Edits to an antibody Fv against a YlxR family protein

The target was a YlxR family protein from Actinomycetes: MDPVRTCIGCRSRSPKSSLLRVVSRGSVVVVDDSASMDGRGAWVHPSAECVEKAITRRAFGRALRIAGTADVQNLQNRLNG

The starting Fv, with heavy (H:) and light (L:) chains each numbered sequentially, was: VH: QVQLVQSGAEVKKPGSSVKVSCKASGGTFNDYEFSWVRQAPGQGLEWMGWIDSKLRTANYAQKFQGRVIITADESSNTAYMELNSLKSEDTAVYYCAKEGEVVNIGGRLTYLPGLDIWGQGTMVTVSS VL: DIVLTQTPLSLPVSLGDQASISCRSSQSLLDSNGNTYLHWYLQKPGQSPKLLIYKVSNRASGVPDRFSGSGSGTDFTLKISRVEAEDLGVYFCSQDYDNGITTFGAGTKLELK

Computed backbone of the complex, before any changes:
């Protein structure tokens, strides 16, 4: 069976291959392209809609245990293009 | 409209445990994050913790860490709060409450934070 | 934990009075995105709390416009322009700044003189 994960934006289950894994480094949300980085991870669709829902609901900080405001600049820059 | 209906009142002895249920209806259970808040007689509100019902991840107030377990069961649309090693000072009304939603206002996603829907409360009395 | 200090703890009023309730936070509740995570609840006798105001000044659905919230950073105020009988009860300020980790003020009881 293909592994599934829940997108923290839309909260739908999806195949892991359709999602970005993110981890925290300090307050920064870092994309883990190889799904190999150490630490607590979360999963999000690589879409503006899902990332904006997650940002708006503070899902990155909650899922990654980031005190205060998560810095999502790197993730947002990744999706621009 | 979302409604939260809690299990009935409980009378417990010191040292025992209680498990309160909170059943959600009128919405999609997977969209909700639930908090548990208690209120001792004549006292204010005390937040105990929350759970993300879909991710099944929970966070607890430091005071309750180690004594409280908050869980969710998607198949029954029910969240649970279990409090162990009960003491008389745990006598209180226990509320479940739902986090606010993300809504689209004028084309912009807006988070309405805070606990917008509350259950009716469950009285737990701890006495010998 | 972030401490919220409400004043007064008891506020006797006559119907039609203006009422003002203060909430002070031990630290700023403003995040780097411009959101301020201070909320107000009303608990009427024998009832569950109800969300009244979220993010300082936004009225929850169905809340009359005689309720207004204001403030910034650490100092916040809830005002009721003309107190009605249905407004009596205990008002709590609340914060969830750190990713939903929540604390409440001790409450302000709005009661008839």
């Amino acid at each position: 069976m293909d592994p599934v994960r829940t997108c923290i934006g839309c909260r739908s289950r999806s195949p892991k291959s359709s999602l970005l894994r993110v981890v925290s480094r300090g307050s920064v949300v870092v994309v883990d392209d190889s799904a190999s980085m150490d630490g607590r991870g979360a999963w999000v669709h690589p879409s503006a809609e899902c990332v904006e829902k997650a940002i708006t609901r503070r899902a990155f900080g909650r899922a990654l245990r980031i005190a205060g405001t998560a810095d999502v600049q790197n993730l947002q820059n990744r999706l621009n293009g | 409209q979302v409604q939260l209906v809690q299990s009935g009142a409980e009378v417990k002895k010191p040292g025992s445990s209680v498990k309160v249920s909170c059943k959600a209806s009128g919405g999609t259970f997977n969209d909700y994050e639930f908090s548990w808040v208690r209120q001792a007689p004549g006292q204010g509100l005390e937040w105990m913790g929350w759970i993300d019902s879909k991710l099944r991840t929970a966070n607890y107030a430091q005071k309750f860490q180690g004594r409280v377990i908050i869980t969710a069961d998607e198949s029954s649309n029910t969240a649970y709060m279990e409090l162990n090693s009960l003491k008389s000072e745990d006598t209180a009304v226990y509320y479940c409450a739902k986090e606010g939603e993300v809504v689209n206002i004028g084309g912009r996603l807006t988070y309405l934070p805070g606990l917008d829907i509350w259950g009716q409360g469950t009285m737990v009395t701890v006495s010998s | 934990d972030i401490v919220l200090t409400q004043t007064p703890l008891s506020l006797p009023v006559s119907l039609g009075d203006q009422a003002s309730i203060s909430c002070r936070s031990s630290q700023s509740l403003l995040d780097s995105n411009g959101n301020t995570y201070l909320h107000w609840y009303l608990q009427k006798p024998g009832q569950s709390p109800k969300l009244l105001i979220y993010k300082v000044s936004n009225r929850a659905s169905g809340v009359p416009d005689r309720f207004s919230g204001s403030g910034s950073g650490t100092d916040f105020t809830l005002k009721i322009s003309r107190v009605e009988a249905e407004d009596l009860g205990v008002y709590f300020c609340s914060q969830d700044y750190d990713n939903g980790i929540t604390t409440f003020g001790a409450g302000t009881k709005l009661e008839l003189k």

All structures and binding changes described here were computed predictions, not measurements.

1. In the L:Asp31Tyr mutant, predicted recognition of the target improved over the starting design. The aspartate in CDR-L1 had only grazed target Thr69, whereas tyrosine lay against target Arg58, Gly68 and Thr69 and hydrogen-bonded to the backbone of Gly68 and Ala70. Its longer reach and broad ring probably outweighed losses elsewhere, including the salt bridge from H:Glu33 to target Arg11. This mutant became the incumbent.

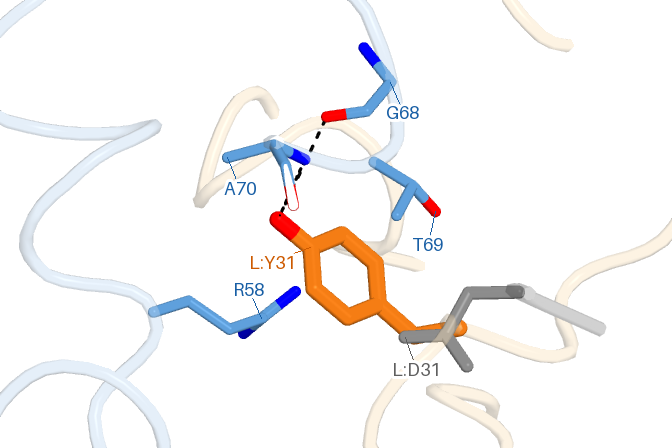
L:Asp31Tyr is shown with the old side chain gray, the new one orange, and target Arg58, Gly68, Thr69 and Ala70 blue. Only one of the repeated predictions is pictured each time, with dashes for its possible hydrogen bonds; some don't hold up in repeat predictions, and the text doesn't count them.

2. L:Tyr97Asp + L:Gly100Val was predicted to render the binder far less potent than the incumbent. In CDR-L3, position 97 lost its backbone hydrogen bond to target Arg58, and valine kept none of glycine's faint contact with target Arg58 and Arg62. L:Tyr31 also lost its bond to target Gly68. The loop may have changed shape, but neither edit could be blamed alone.

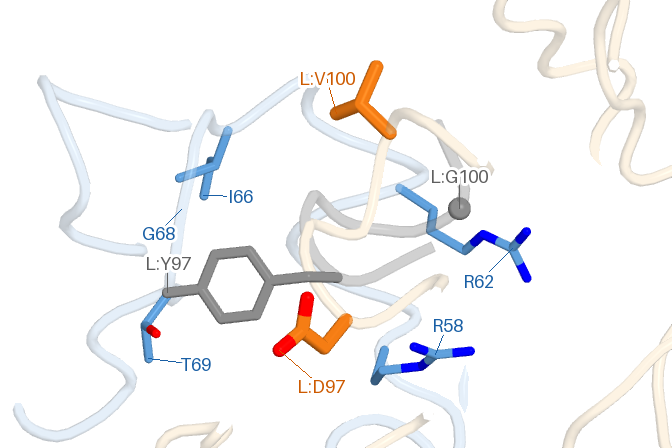
L:Tyr97Asp + L:Gly100Val is shown near target Arg58, Arg62 and Gly68.

3. According to the structural model, L:Asn99Ser decreased binding. The CDR-L3 asparagine had rested on target Gly61 and Arg62 while hydrogen-bonding to the backbone of target Ile66 and Gly68. Serine retained only the Gly61 contact, its hydroxyl presumably unable to span the same distance as the amide.

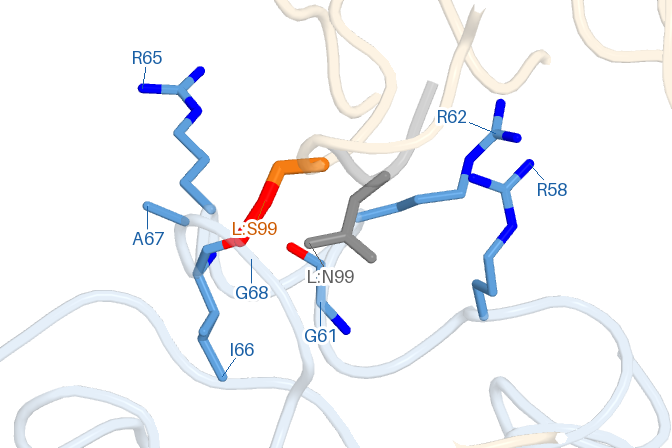
L:Asn99Ser is shown with target Gly61, Arg62, Ile66 and Gly68.

4. Predicted binding after L:Tyr31Arg + L:Asn99Asp was far weaker. The complex could not be modelled reliably, so the new contacts were unknown. Arginine may have been repelled by target Arg58, and aspartate lacks the amide that can donate hydrogen bonds to backbone carbonyls, but the two effects could not be separated.

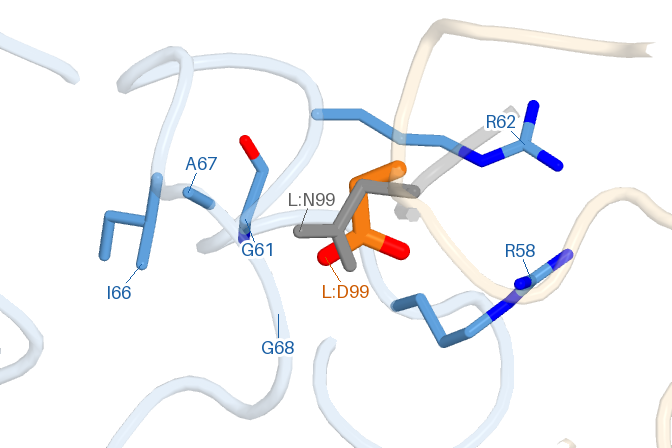
L:Asn99Asp is laid onto the earlier design's pose beside target Gly61, Arg62, Ile66 and Gly68.

5. In the L:Asn99Glu mutant, modelled recognition was poorer than in the incumbent. Glutamate touched target Arg58, Gly61 and Arg62, and its hydrogen bonds went to the backbone of Gly61 and Arg62 instead of Ile66 and Gly68. It formed no salt bridge despite the nearby arginines. Even with a new salt bridge from H:Glu74 to target Arg13, the exchange apparently failed to replace the amide's original bonds.

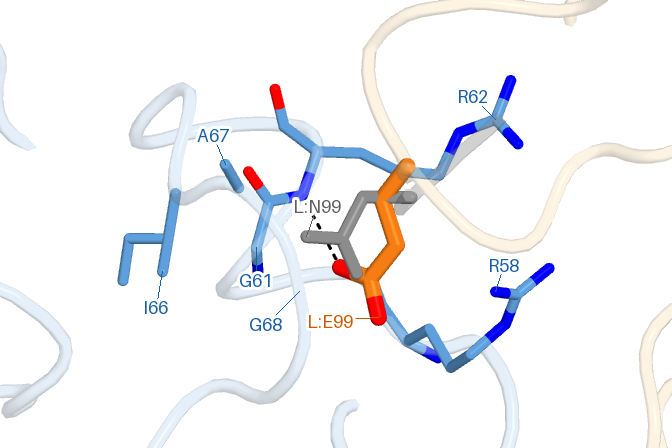
L:Asn99Glu is shown among target Arg58, Gly61, Arg62, Ile66 and Gly68.

6. L:Asp96Thr was expected to make the binder less potent than the incumbent. This CDR-L3 position kept its backbone hydrogen bond to target Arg58 but gave up salt bridges with Arg58 and Arg62. The bridge from H:Glu99 to target Arg62 and the hydrogen bond from L:Tyr37 to target Arg58 also disappeared. A neutral hydroxyl seemed a poor substitute for a carboxylate among these positive charges.

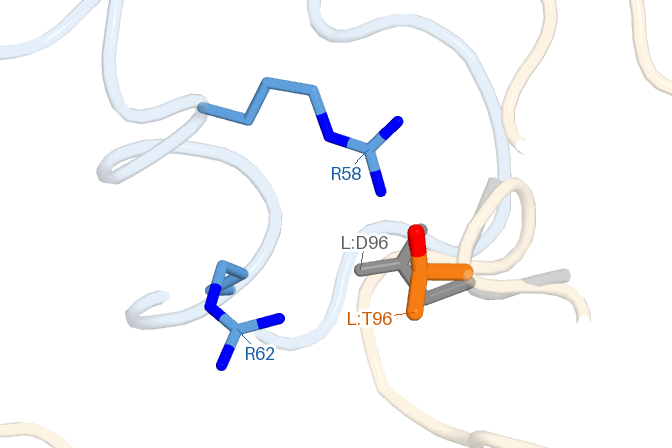
L:Asp96Thr is shown beside target Arg58 and Arg62.

7. According to the model, L:Asn99Gly reduced binding. Glycine only brushed target Gly61, Arg62 and Ile66, and the hydrogen bonds to the Ile66 and Gly68 backbone were gone. Serine, glutamate and glycine had all lost these same bonds, which suggested that asparagine's value lay in the placement of its amide.

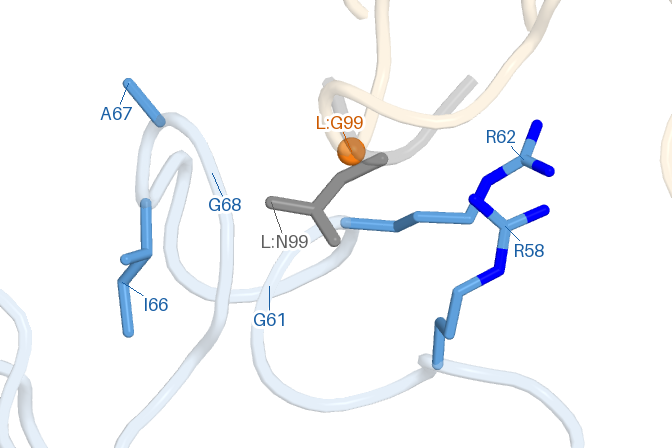
L:Asn99Gly is shown with target Gly61, Arg62, Ile66 and Gly68.

8. Computed binding after L:Tyr37Gly was far weaker. The CDR-L1 tyrosine had both pressed against target Arg58 and hydrogen-bonded to it, and without it no dependable arrangement of the complex emerged. Aromatic rings make good partners for arginine, so the loss of that surface was a plausible cause, although glycine could also have loosened the binder's loop.

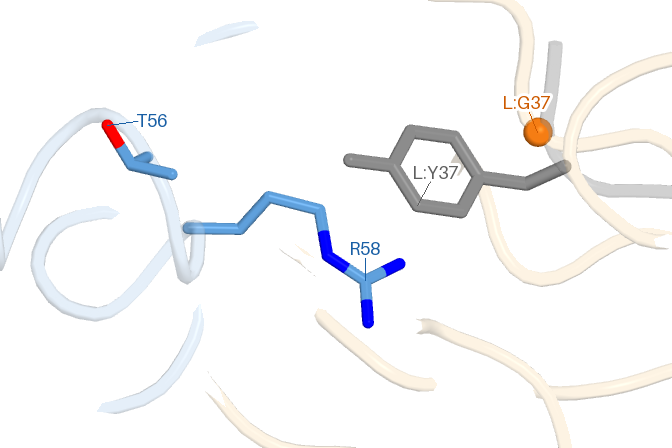
L:Tyr37Gly is shown near target Thr56 and Arg58.

9. In the H:Asn59Asp + L:Tyr31Glu mutant, predicted recognition fell below the incumbent's. In CDR-H2, aspartate replaced packing and a hydrogen bond to target Arg65 with a salt bridge. L:Glu31 hydrogen-bonded to target Thr69 but lacked tyrosine's packing and its bonds to the target backbone. Losing the ring may have cost more than the charge pair returned, though neither edit was tested alone.

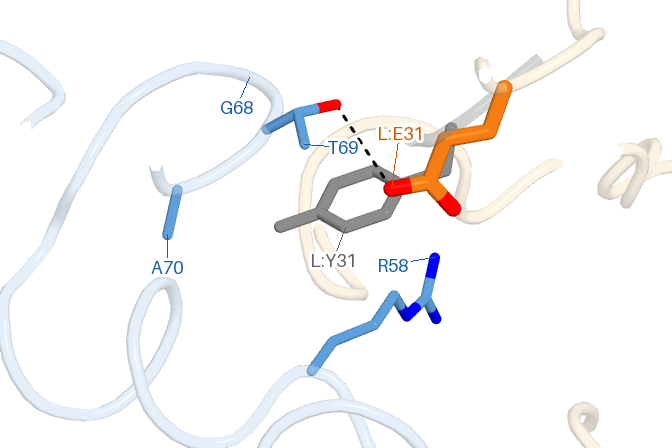
L:Tyr31Glu is shown with target Arg58, Gly68, Thr69 and Ala70.

10. H:Lys54Ala was predicted to render the binder more potent than the incumbent. The CDR-H2 lysine had contacted target Thr6 and Arg11 and bonded to the Arg11 backbone, while alanine simply rested against Arg11. Elsewhere, H:Leu55 gained packing with target Ile8, and hydrogen bonds formed from the H:Asp31 backbone to target Arg57 and from L:Ser32 to target Thr69. Removing a positive charge near target Arg11 and Arg13 probably eased repulsion. The edit was carried forward alongside L:Asp31Tyr.

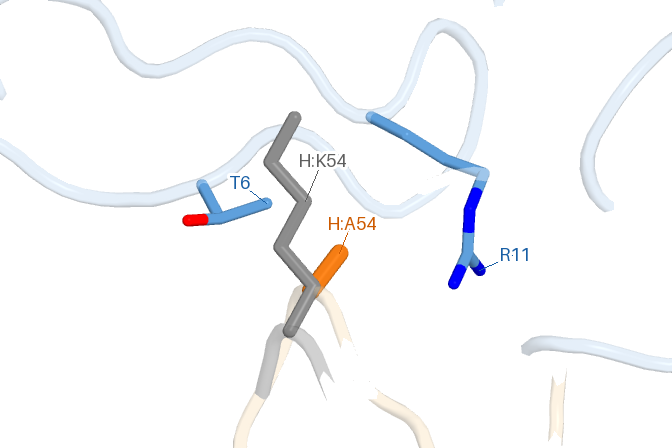
H:Lys54Ala is shown beside target Thr6 and Arg11.

11. According to the structural model, H:Phe34Ile + L:Asn99Ser decreased binding. Neither residue at the CDR-H1 position made lasting contact with the target, so any effect there was presumably indirect. L:Ser99 stayed against target Gly61 and Arg62 but again missed the Ile66 and Gly68 backbone, in keeping with the earlier result for serine alone.

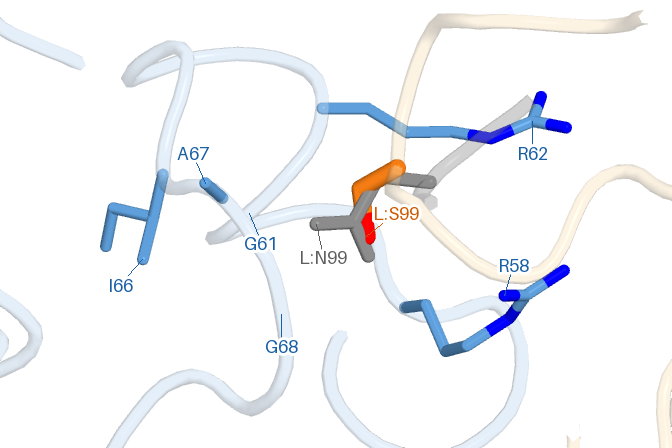
L:Asn99Ser is shown near target Gly61, Arg62, Ile66 and Gly68.

12. Modelled binding after H:Val102Asp was weaker. This CDR-H3 position traded packing against target Arg57 for a salt bridge with it. Meanwhile H:Asp31 lost its backbone bond to that arginine, H:Tyr111 parted from target Thr56, and H:Ala54 from target Arg11. The charge pair may not have repaid the cost of stripping water from a carboxylate and giving up nonpolar contact.

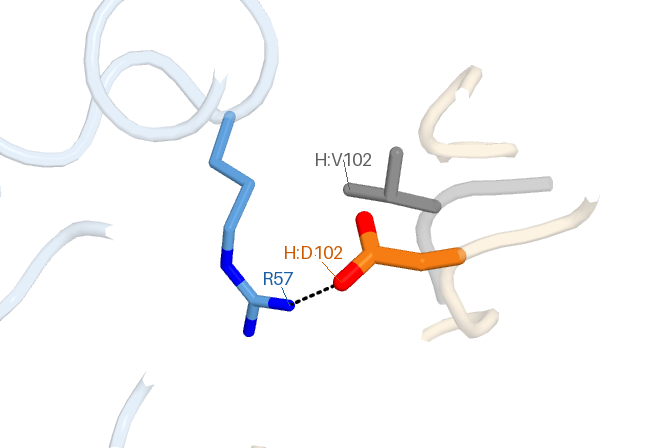
H:Val102Asp is shown beside target Arg57.

13. In the L:Asp98Asn mutant, predicted recognition was about equal to that of the incumbent, which was retained. Both residues at this CDR-L3 position hydrogen-bonded to the backbone of target Gly68. The negative charge therefore seemed dispensable here, unlike that of nearby L:Asp96.

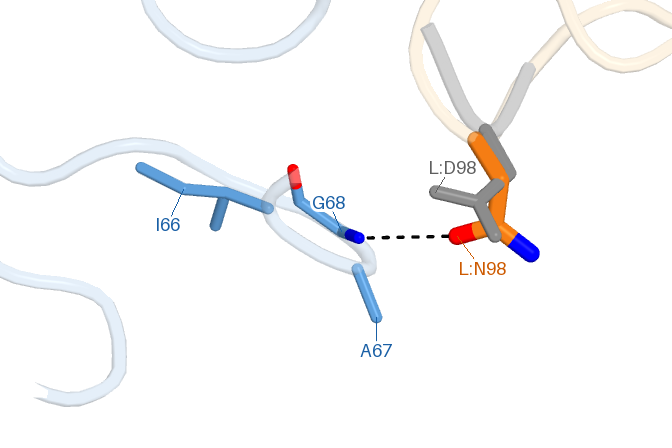
L:Asp98Asn is shown with target Ile66, Ala67 and Gly68.

14. L:Asp96His was expected to leave the binder far less potent than the incumbent. Aspartate had held target Arg58 through a salt bridge and a backbone hydrogen bond, whereas the histidine mutant could not be placed on the target with confidence. Like threonine, histidine removed the negative charge, and its bulkier ring may have added crowding.

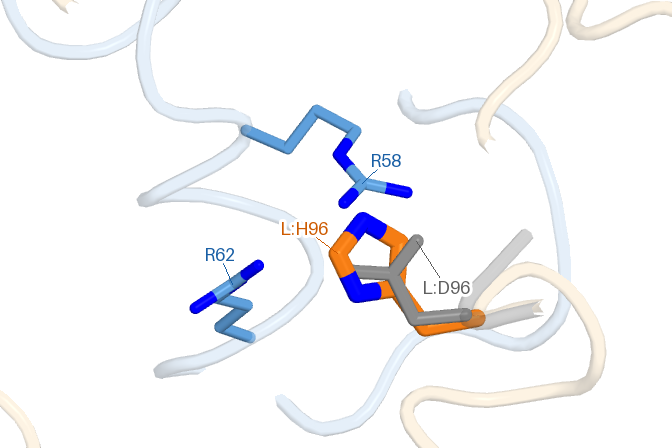
L:Asp96His is laid onto the earlier design's pose beside target Arg58 and Arg62.

15. According to the model, H:Leu109Phe left binding essentially unaffected. The CDR-H3 leucine had leaned on target Lys53, and phenylalanine extended the contact to target Glu49 and Glu52. Extra hydrophobic surface against these charged side chains apparently brought little benefit, and the edit was not kept.

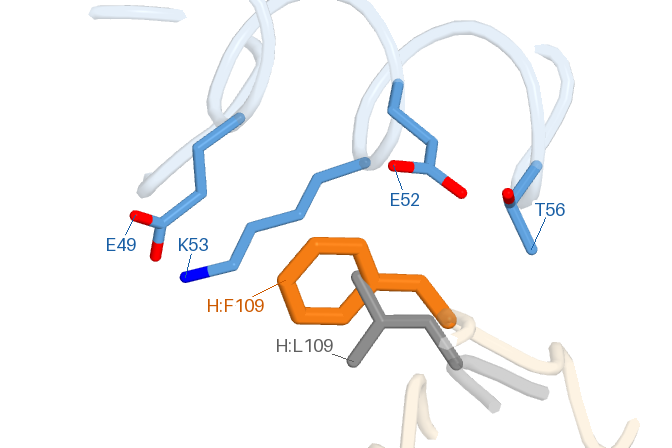
H:Leu109Phe is shown with target Glu49, Glu52, Lys53 and Thr56.

16. Predicted binding after H:Ala54Ser + H:Leu109Ile was weaker. Serine only skimmed target Thr6 and Arg11, where alanine had sat against Arg11, and H:Asp31 lost its backbone bond to target Arg57. Isoleucine reached target Glu49, Glu52 and Lys53, as phenylalanine had. That resemblance cast some suspicion on serine, but an effect of isoleucine's branching could not be excluded.

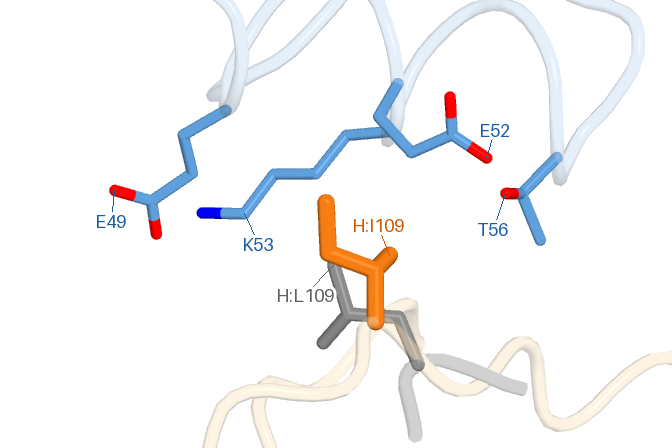
H:Leu109Ile is shown near target Glu49, Glu52, Lys53 and Thr56.

17. In the H:Val102Leu + L:Tyr37Trp mutant, predicted recognition improved over the incumbent. Leucine kept valine's contact with target Arg57 and reached along the helix to Lys53 and Thr56. Tryptophan lay against target Arg58 without tyrosine's hydrogen bond. H:Leu109 also gained contact with target Thr56, and L:Tyr97 with target Gly68. Fuller packing was a likely explanation, although neither edit could be credited separately. Both were kept.

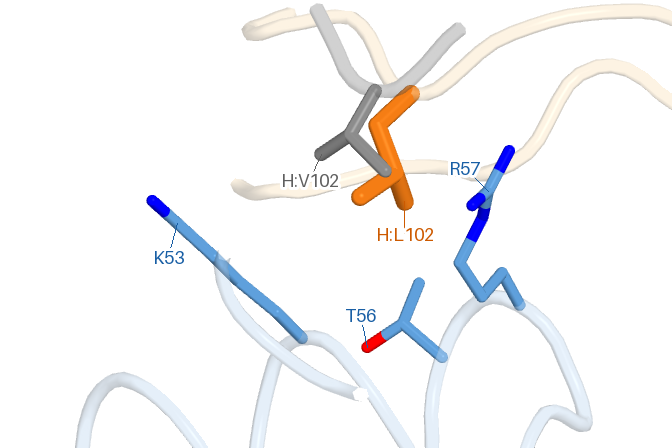
H:Val102Leu is shown with target Lys53, Thr56 and Arg57.

The best design overall combined H:Lys54Ala + H:Val102Leu + L:Asp31Tyr + L:Tyr37Trp. Its interface was modelled with confidence, and it was predicted to bind far better than the starting Fv.

Its sequence was: VH: QVQLVQSGAEVKKPGSSVKVSCKASGGTFNDYEFSWVRQAPGQGLEWMGWIDSALRTANYAQKFQGRVIITADESSNTAYMELNSLKSEDTAVYYCAKEGELVNIGGRLTYLPGLDIWGQGTMVTVSS VL: DIVLTQTPLSLPVSLGDQASISCRSSQSLLYSNGNTWLHWYLQKPGQSPKLLIYKVSNRASGVPDRFSGSGSGTDFTLKISRVEAEDLGVYFCSQDYDNGITTFGAGTKLELK

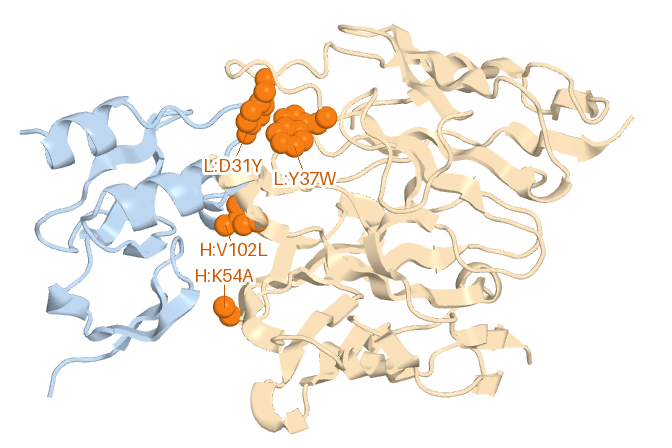
The whole final complex is shown with the target pale blue, the binder pale orange, and side chains that differ from the start as orange spheres.

Against this arginine-rich surface, the predictions favored acids at particular positions. The clearest was L:Asp96, paired with target Arg58. In the final model, H:Glu33 and H:Glu99 also bridged to target Arg62, H:Asp52 to target Arg11, and H:Glu74 to target Arg13, although these positions were never varied. Aromatic side chains were favored around target Arg58, with tyrosine at L:31 and tryptophan or tyrosine at L:37. The target loop from Ile66 to Ala70 was best met by hydrogen bonds to its backbone, supplied by L:Asn99, L:Tyr31 and either aspartate or asparagine at L:98.

On the heavy chain, the predictions favored a small nonpolar residue at H:54, an aliphatic one at H:102 against the target helix, and leucine or phenylalanine about equally at H:109. They argued against lysine beside target Arg11, removal of the acid at L:96 or the rings at L:31 and L:37, every tested replacement of L:Asn99, and the paired change at L:97 and L:100. They also discouraged adding an acid merely because an arginine lay nearby, since at H:102 nonpolar packing against target Arg57 fared better than a salt bridge.